Target, a DDE Tnp4 domain-containing protein from Aphidinae: MPPPTEEMWKNVAAKYKKMWHFPNCIGAIDGKHINIQCPINAGSTYYNYKGSHSVVLLALVDADYKFIAIDVGSYGRNSDGGIFSQSVIGQKLNNKTLNVPEPAPLTENGDPQPYVIVGDEAFPLKSYLLRPYSRNYLGDNEPNKIFNYRLSRARRVVENAFGILAARWRCFRGHLEVQPEFVDKIVLASCCLHNMLCADNVFEPDNESLQLPEAALLNLDLLRRNSTREAFQVREKFRDYFNSDAGSVVWQVERVRKGRIHS

Starting binder, a 76-residue minibinder: MDLEKLLEFLEDEEDEDFDFEEEAKVFKKKKGTEEFKELAELMMEILDEFEKNGKTDKSIRDLLGWAKLFVLVGKE

Folding the sequences together gives this model.
């Protein structure tokens, strides 16, 4: 996979805004356990929290379901909590060595906001990584529910990319009887072929996201970590944007109230 | 293995619903790019490891078939 450029990130963000109505988004991130057969002489090293043996595929995905970056390797018996921070993706985002563009306004007259990736509760809240508001902050807080809906909609991109990957390759629908080093190469090759075989243009989604067949892959466990004030403030700025006239979509209020009010 | 035999091998998979001939056109269009060269090196490494181990799990049979197709297109 080629090294990212500032121009590439701007093109990714433009597509996320156009197709998924999420500005300043440079990718959706997720991690999946790839099932493996217990390696000889490994003991419990690869044993995961669901009682199987696995390695983790961490992936950053663009608006066209293509893999921007992957990290394969976090093994074993440990919790999933350190996977992002120890990953090459996570380290390079944290030390700003990926050529991510400088902050840009969400609206023409707004203050600049960072470019962000979007993830679920398996990931930490950072100034560059948005995760949902926890249940403690939802209650009857419709603005937070709208943010969570808009985030989940953009994040479906990576879930769909894993669905396409798992539908294409048998190795993601069962388990592998190979050494972990060979698993890494198989996974990398499958992601590179996925990118080469995917179309460059996708149709704009309607208000009901397309759902691909559910992947057989096991999700990462939930992450519990403290966050900085800056990280909270960035999420609140995106929340406020999605609740404003400039950032809202006509179906979001109906969707979060769990009722089809009328069709 | 030649392309015709490889396609026949891959077409025996009931769970696969895609056009290998159309996919080979995608590879041919990308031939000569840096992306193609890097992937070709990775595919050759995978095929070499397969020969050394002498084992094939059904779970990677489709990927190995694609690796062979990719290398064959690259040689043309």
């Amino acid at each position: 996979m080629p090294p990212p450029t500032e121009e590439m990130w701007k093109n990714v963000a433009a597509k996320y805004k156009k197709m998924w109505h999420f500005p300043n988004c440079i990718g959706a991130i997720d991690g999946k356990h790839i099932n493996i057969q217990c390696p000889i002489n490994a003991g419990s090293t690869y044993y995961n929290y669901k009682g199987s043996h696995s390695v983790v595929l961490l992936a950053l995905v663009d608006a066209d379901y293509k893999f921007i970056a992957i990290d394969v390797g976090s093994y074993g018996r440990n919790s999933d909590g350190g996977i992002f921070s120890q990953s090459v993706i996570g380290q390079k985002l944290n030390n700003k060595t990926l050529n991510v563009p400088e902050p840009a306004p969400l609206t023409e007259n707004g203050d600049p906001q960072p470019y962000v990736i979007v993830g679920d509760e398996a990931f930490p809240l950072k100034s560059y990584l948005l995760r949902p508001y926890s249940r403690n902050y939802l209650g009857d807080n419709e603005p937070n529910k709208i943010f969570n809906y808009r985030l989940s909609r953009a994040r479906r991109v990576v879930e769909n990319a894993f669905g396409i990957l798992a539908a294409r390759w048998r190795c993601f629908r069962g388990h592998l009887e190979v050494q972990p080093e060979f698993v890494d190469k198989i996974v990398l090759a499958s992601c590179c072929l996925h990118n080469m075989l995917c179309a460059d243009n996708v149709f704009e989604p309607d208000n009901e996201s397309l759902q691909l067949p559910e992947a057989a892959l096991l999700n990462l466990d939930l992450l519990r970590r403290n966050s900085t004030r800056e990280a909270f403030q960035v999420r609140e700025k995106f929340r406020d944007y999605f609740n404003s006239d400039a950032g809202s979509v006509v179906w979001q209020v109906e969707r979060v109230r769990k009722g089809r009010i009328h069709s | 293995m030649d392309l015709e035999k490889l396609l026949e091998f891959l077409e025996d998979e009931e769970d696969e619903d895609f056009d290998f001939e159309e996919e080979a056109k995608v590879f041919k269009k990308k031939k000569g790019t840096e992306e193609f060269k890097e992937l070709a090196e990775l595919m050759m490494e995978i095929l070499d490891e397969f020969e050394k181990n002498g084992k094939t799990d059904k779970s990677i049979r489709d990927l190995l078939g694609w690796a062979k197709l990719f290398v064959l297109v690259g040689k043309e």

Every structure and binding outcome here comes from prediction, and none has been measured.

## Variant 1

Q: Does L42W+I60V bring about stronger predicted binding than that of the starting binder?

A: No, predicted binding weakens. The binder's L42, in helix 3, rests against target K185, L188 and A189. Tryptophan loses A189, perhaps because its ring is too bulky here. In the binder's loop, V60 keeps target I186 and adds V178. The starting design remains the running best.

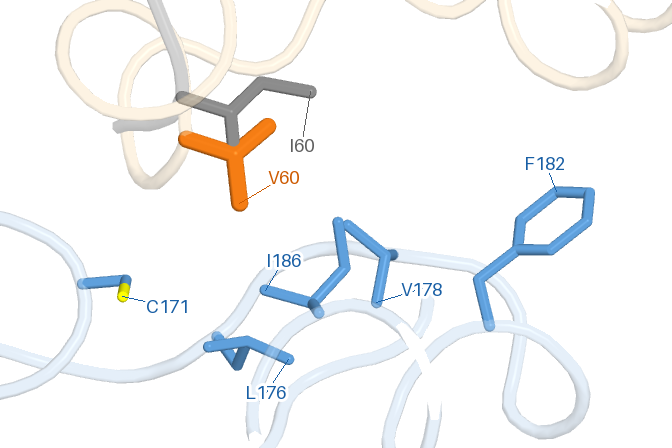
I60V beside target V178 and I186, with the old side chain in gray, the new one in orange and target residues in blue. The close-ups each come from a single predicted structure, whose polar contacts are dashed; the text follows the consensus of the predictions, so the two can differ.

## Variant 2

Q: Could you tell me whether E13L+I46D improves the binder's predicted affinity?

A: No, predicted affinity drops sharply. The variant cannot be placed reliably on the target. Binder E13, in helix 1, has no stable contact to lose, whereas I46, in helix 3, lies against target K185 and I186. A charged aspartate probably suits that greasy spot poorly.

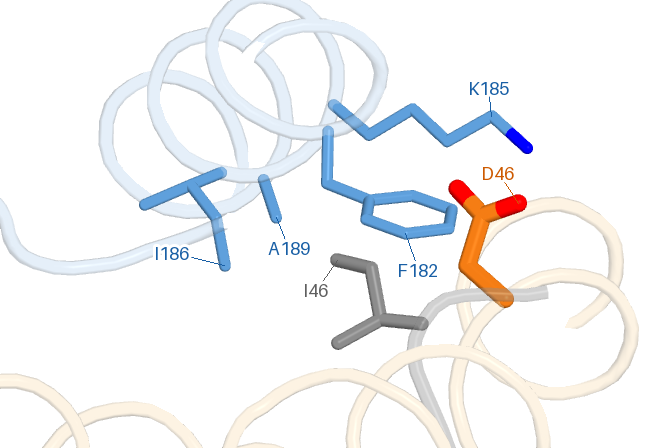
I46D with target F182, K185, I186 and A189.

## Variant 3

Q: Good or bad for predicted binding: M43R+S59H?

A: Bad. Binder M43, in helix 3, touches the nonpolar target residues A189 and L193, and loop residue S59 forms a backbone hydrogen bond with target C171. Arginine may bring charge into a hydrophobic patch, but the new binding arrangement is too uncertain to show which replacement matters.

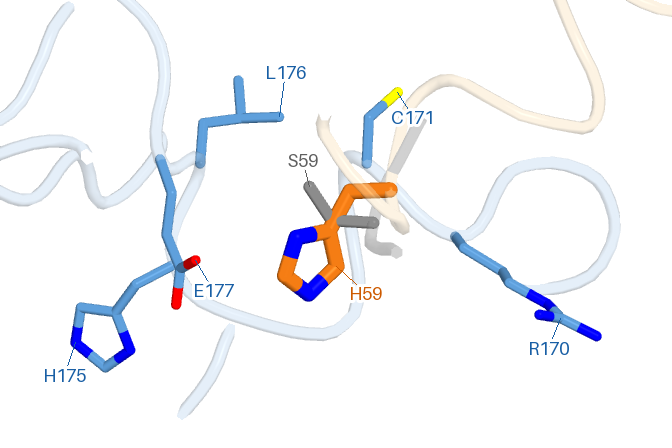
S59H near target R170, C171 and L176.

## Variant 4

Q: Does E35M+I46A give stronger modelled binding than the running best?

A: No, modelled binding weakens greatly. No dependable pose emerges. Binder E35, in helix 3, originally touches target M196. Alanine at 46 adds no charge but removes most of the side chain that meets target K185 and I186, suggesting that nonpolar bulk matters there.

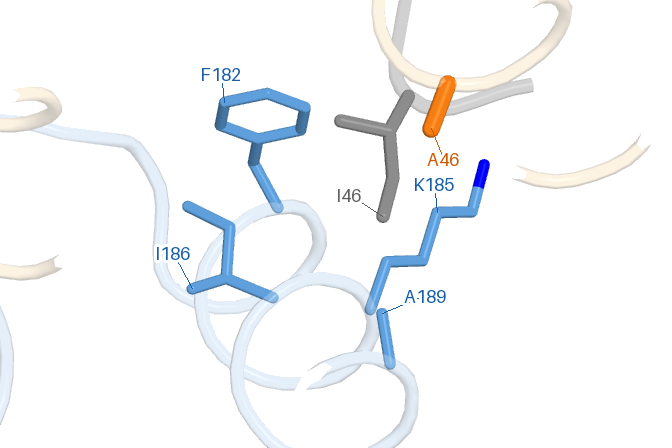
I46A, laid onto the earlier design's pose, with target F182, K185 and I186.

## Variant 5

Q: Would you say that D15M+I46E improves the expected affinity?

A: No, expected affinity falls steeply. Again the model finds no convincing placement. Binder D15 sits in a loop without lasting target contact. Glutamate could in principle pair with target K185, but the large losses whenever I46 is replaced suggest that its hydrophobic contact is worth more.

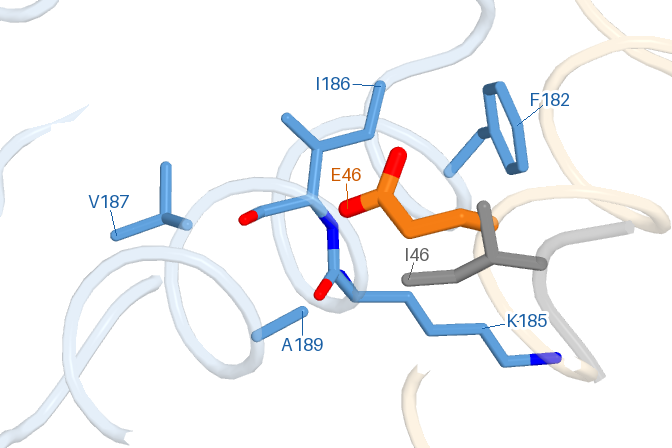
I46E, laid onto the earlier design's pose, with target F182, K185 and I186.

## Variant 6

Q: Good or bad for computed binding: D15E+L63I?

A: Neither good nor bad. Binder position 15 still makes no regular contact. In helix 4, I63 meets target W169 and I186 just as leucine does, so an equally sized hydrophobic side chain seems acceptable. The running best is unchanged.

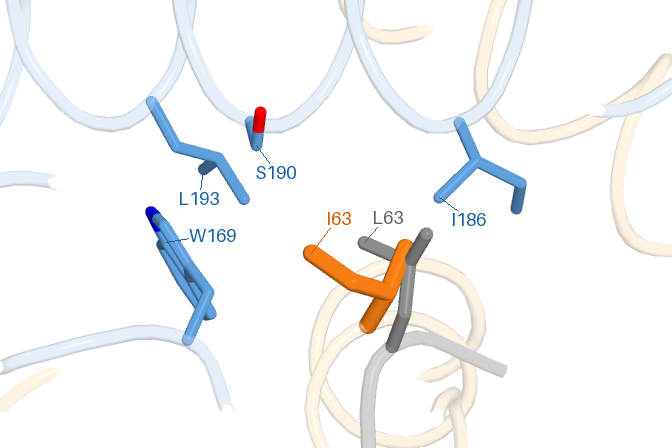
L63I with target W169, I186, S190 and L193.

## Variant 7

Q: Is E13R+L39A predicted to bind more strongly than the running best?

A: No, predicted binding weakens. Binder R13 finds no stable partner. In helix 3, L39 sits against target C192, L193 and M196, which alanine only grazes. Binder E38 and L42 gain contact with C192, but helix 2 loses contacts with target L193, M196 and L197. Leucine probably helps hold this hydrophobic cluster together.

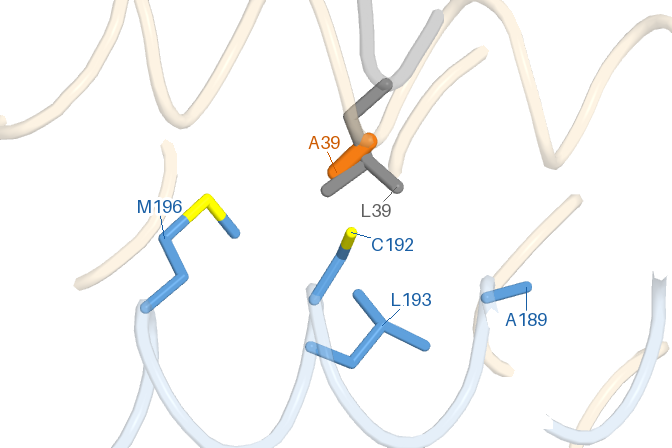
L39A with target C192, L193 and M196.

## Variant 8

Q: Can you tell me whether E13Q+L42I improves the modelled affinity?

A: No, modelled affinity is about steady. Binder Q13 has no persistent contact. I42 gives up target K185 but keeps L188 and A189, while binder V26 loses target M196. Isoleucine appears close enough to leucine to serve here. Neither replacement is kept.

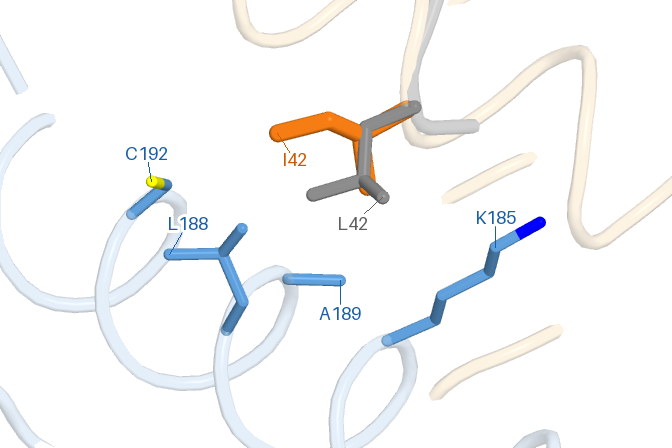
L42I with target K185, L188 and A189.

## Variant 9

Q: Good or bad for predicted binding: D17A+E49Y?

A: Good. Binder loop position 17 has no settled contact before or after. In helix 3, E49 touches only target F182, whereas tyrosine also reaches V178 and Q179 and hydrogen-bonds to the Q179 backbone. A ring with a polar tip plausibly suits this partly nonpolar surface, though its effect is not isolated. This becomes the running best.

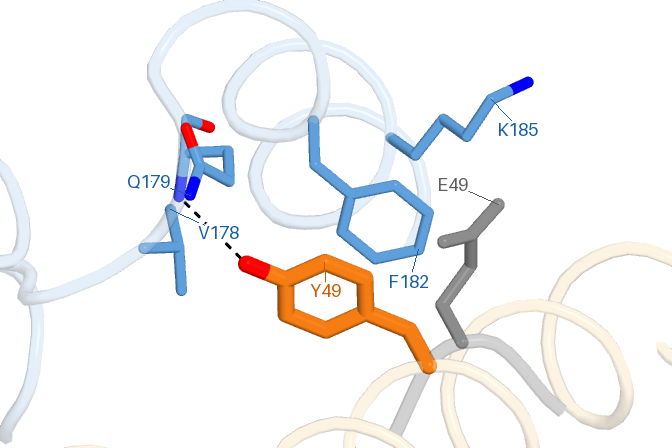
E49Y with target V178, Q179 and F182.

## Variant 10

Q: Does E35F+L42Y bring about stronger computed binding than that of the running best?

A: No, computed binding is far weaker. The variant has no trustworthy pose. Aromatic rings replace the binder side chains that touch target M196 (from 35) and K185, L188 and A189 (from 42). As with tryptophan, crowding at 42 is plausible, though F35 may contribute.

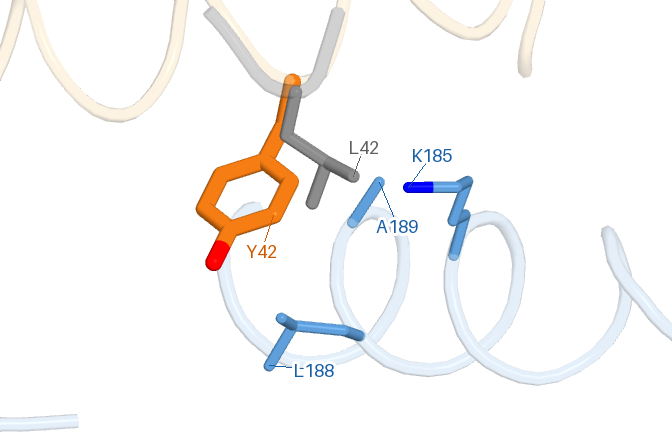
L42Y with target K185, L188 and A189.

## Variant 11

Q: Could you say whether E45Q+D62Y improves the predicted affinity?

A: No, predicted affinity drops. In the binder's helix 3, Q45 trades a salt bridge with target K185 for a hydrogen bond and loses target F182. In helix 4, Y62 keeps target W169 but loses aspartate's hydrogen bond to the R170 backbone. Binder S59 also loses its backbone bond to target C171. Weaker polar anchoring may explain the result.

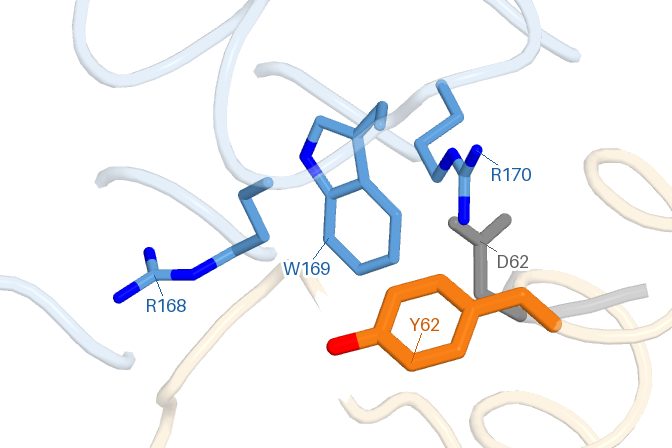
D62Y with target R168, W169 and R170.

## Variant 12

Q: Good or bad for modelled binding: S59I+R61Q?

A: Neither. Binder I59 preserves the backbone bond to target C171 and adds contacts with R170 and L176, but binder I46 loses target I186, so gains and losses may cancel. Position 61, in helix 4, has no consistent contact either way. The running best stands.

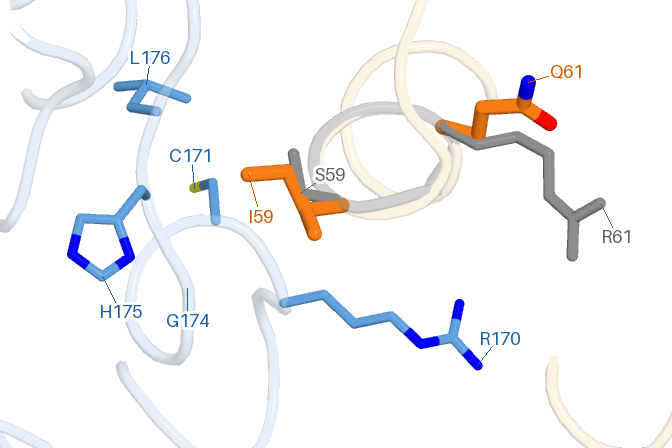
S59I+R61Q near target R170, C171 and L176.

## Variant 13

Q: Is Y49D+D57N expected to bind more strongly than the running best?

A: No, expected binding weakens. Binder D49 keeps target F182 and gains a salt bridge with K185, but loses V178 and Q179. Loop residue N57 removes a like-charge clash with target E177 and hydrogen-bonds to its backbone. Meanwhile binder I46 loses target F182 and I186. The polar gains apparently cannot repay the lost packing.

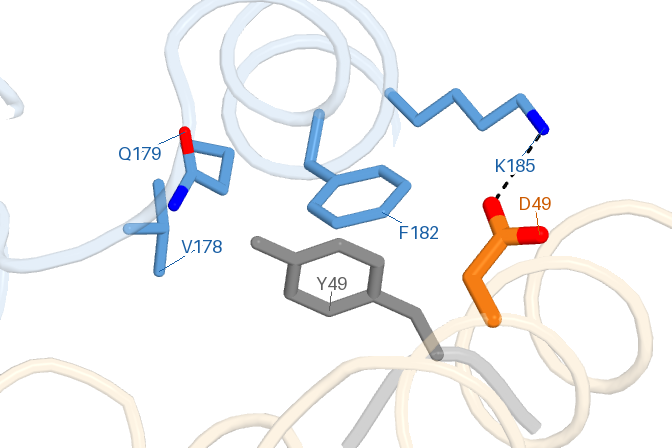
Y49D with target V178, Q179, F182 and K185.

## Variant 14

Q: Would you tell me whether K30F+D62Q improves the computed affinity?

A: Yes, computed affinity improves. In the binder's helix 2, K30 only brushes target M196, while phenylalanine settles against it, a natural nonpolar pairing. Q62 keeps target W169 and the R170 backbone bond, and its longer amide side chain also bonds to the R168 backbone. Binder K29 gains a salt bridge with target D200. Either replacement could be responsible, and both join the running best.

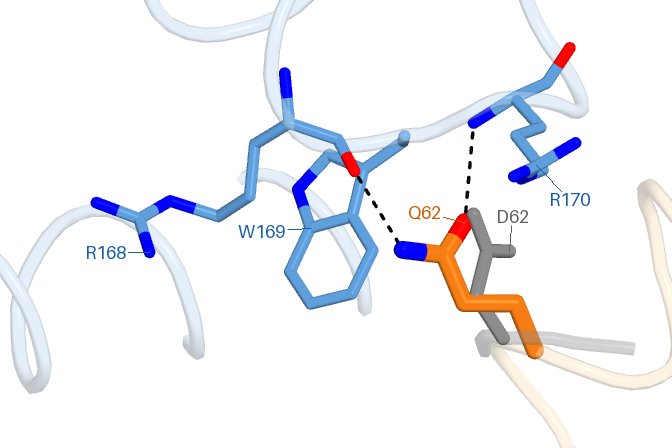
D62Q with target R168, W169 and R170.

## Variant 15

Q: Good or bad for expected binding: K58P+S59D?

A: Neither good nor bad. These binder loop residues now only skim the target, K58 at R170 and S59 at R170 and C171. Proline loses its faint contact, while aspartate leans on R170 without a salt bridge. Little is exchanged, and the running best stays.

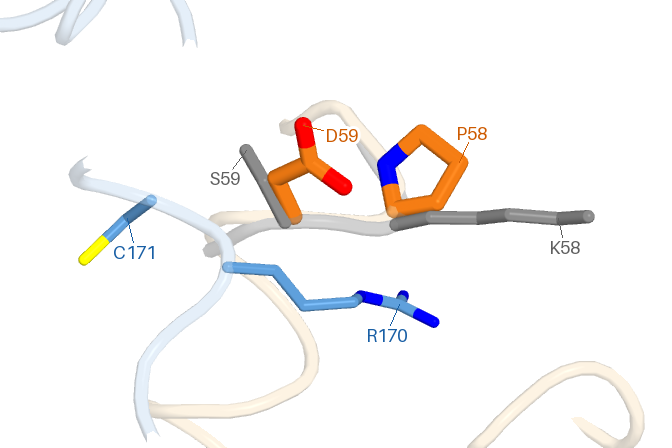
K58P+S59D with target R170 and C171.

## Variant 16

Q: Does E35L+S59D yield stronger predicted binding than the running best?

A: No, predicted binding weakens. Binder E35 only grazes target P2, while L35 reaches M196, and D59 again meets target R170. Since S59D appears in the previous, neutral variant, suspicion falls on E35L, although the contacts do not explain the loss.

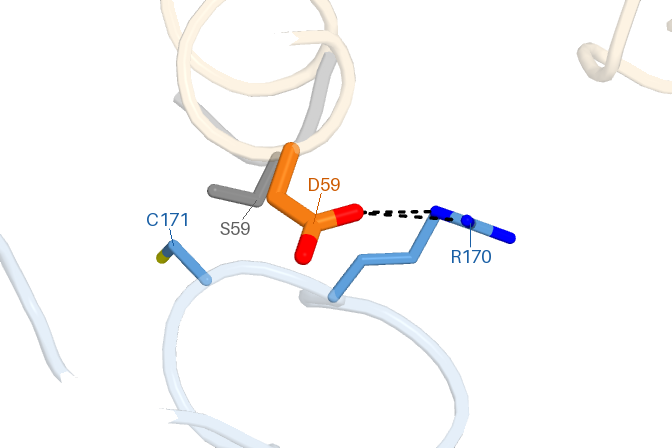
S59D with target R170 and C171.

## Variant 17

Q: Can you say whether E35Y+E45L improves the modelled affinity?

A: No, modelled affinity drops. Binder Y35 reaches target M1, C192 and M196 and hydrogen-bonds to the C192 backbone. L45 still touches target F182 and K185 but cannot form the salt bridge. As with E45Q, losing that charge pair may be costly, and extra contacts at 35 again bring no overall gain.

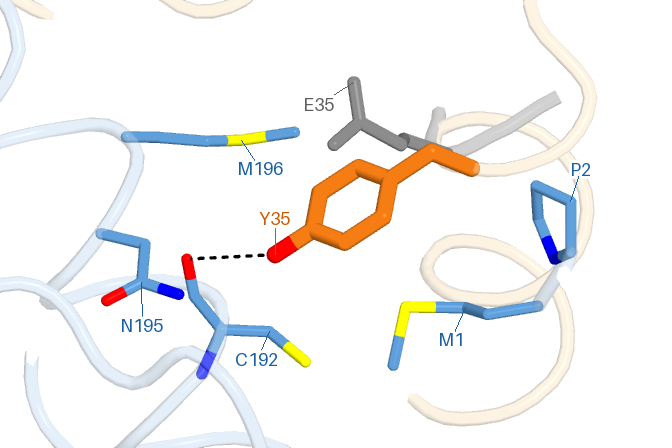
E35Y with target M1, C192 and M196.

## Variant 18

Q: Good or bad for predicted binding: L7R+E21D?

A: Good. Neither binder position, 7 in helix 1 or 21 in helix 2, contacts the target steadily before or after. Elsewhere, binder E13 gains target R170 and L63 gains S190, while Y49 loses V178 and its bond to Q179. Any effect is presumably indirect, and the contacts leave its cause unclear. Both replacements are kept.

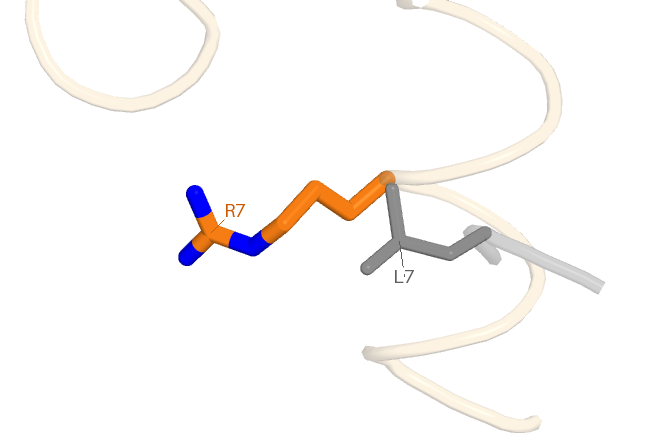
L7R, with no target residue close enough to be drawn.

## What the predictions favor

The best design carries L7R+D17A+E21D+K30F+E49Y+D62Q and is predicted, in a confidently modelled complex, to bind far better than the start.

Its sequence: MDLEKLREFLEDEEDEAFDFDEEAKVFKKFKGTEEFKELAELMMEILDYFEKNGKTDKSIRQLLGWAKLFVLVGKE

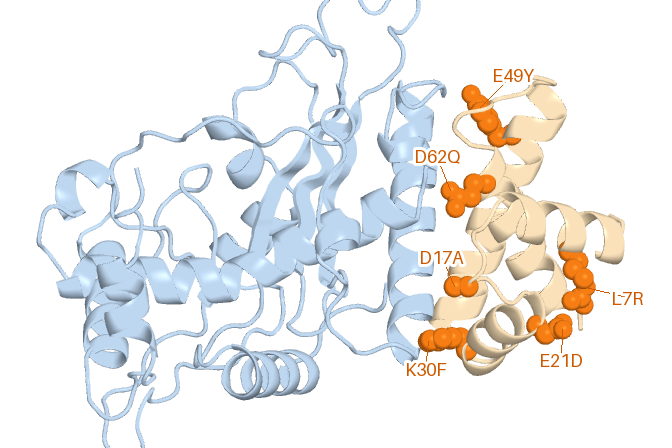
The whole final complex, with the target in pale blue, the binder in pale orange and side chains that differ from the start as orange spheres.

The predictions favor hydrophobic coverage of the target's helical face from F182 to L197. Binder L39, M43 and I46 supply aliphatic side chains, with leucine or isoleucine at 42. Aromatic F27, F30 and F70 gather around target M196, Y49 covers F182, and L63 and W66 meet W169.

Around this core, they favor glutamate at binder 45 for target K185, and glutamine at 62 for the backbone of target R168 and R170. Binder E13 also forms a salt bridge with R170 in the final model.

Since replacements come in pairs, the cautions are inferences. The predictions disfavor shrinking 39 or 46, putting charge at 43 or 46, placing aromatic rings at 42 or 62, removing the charge at 45, and replacing E35 with a more hydrophobic residue.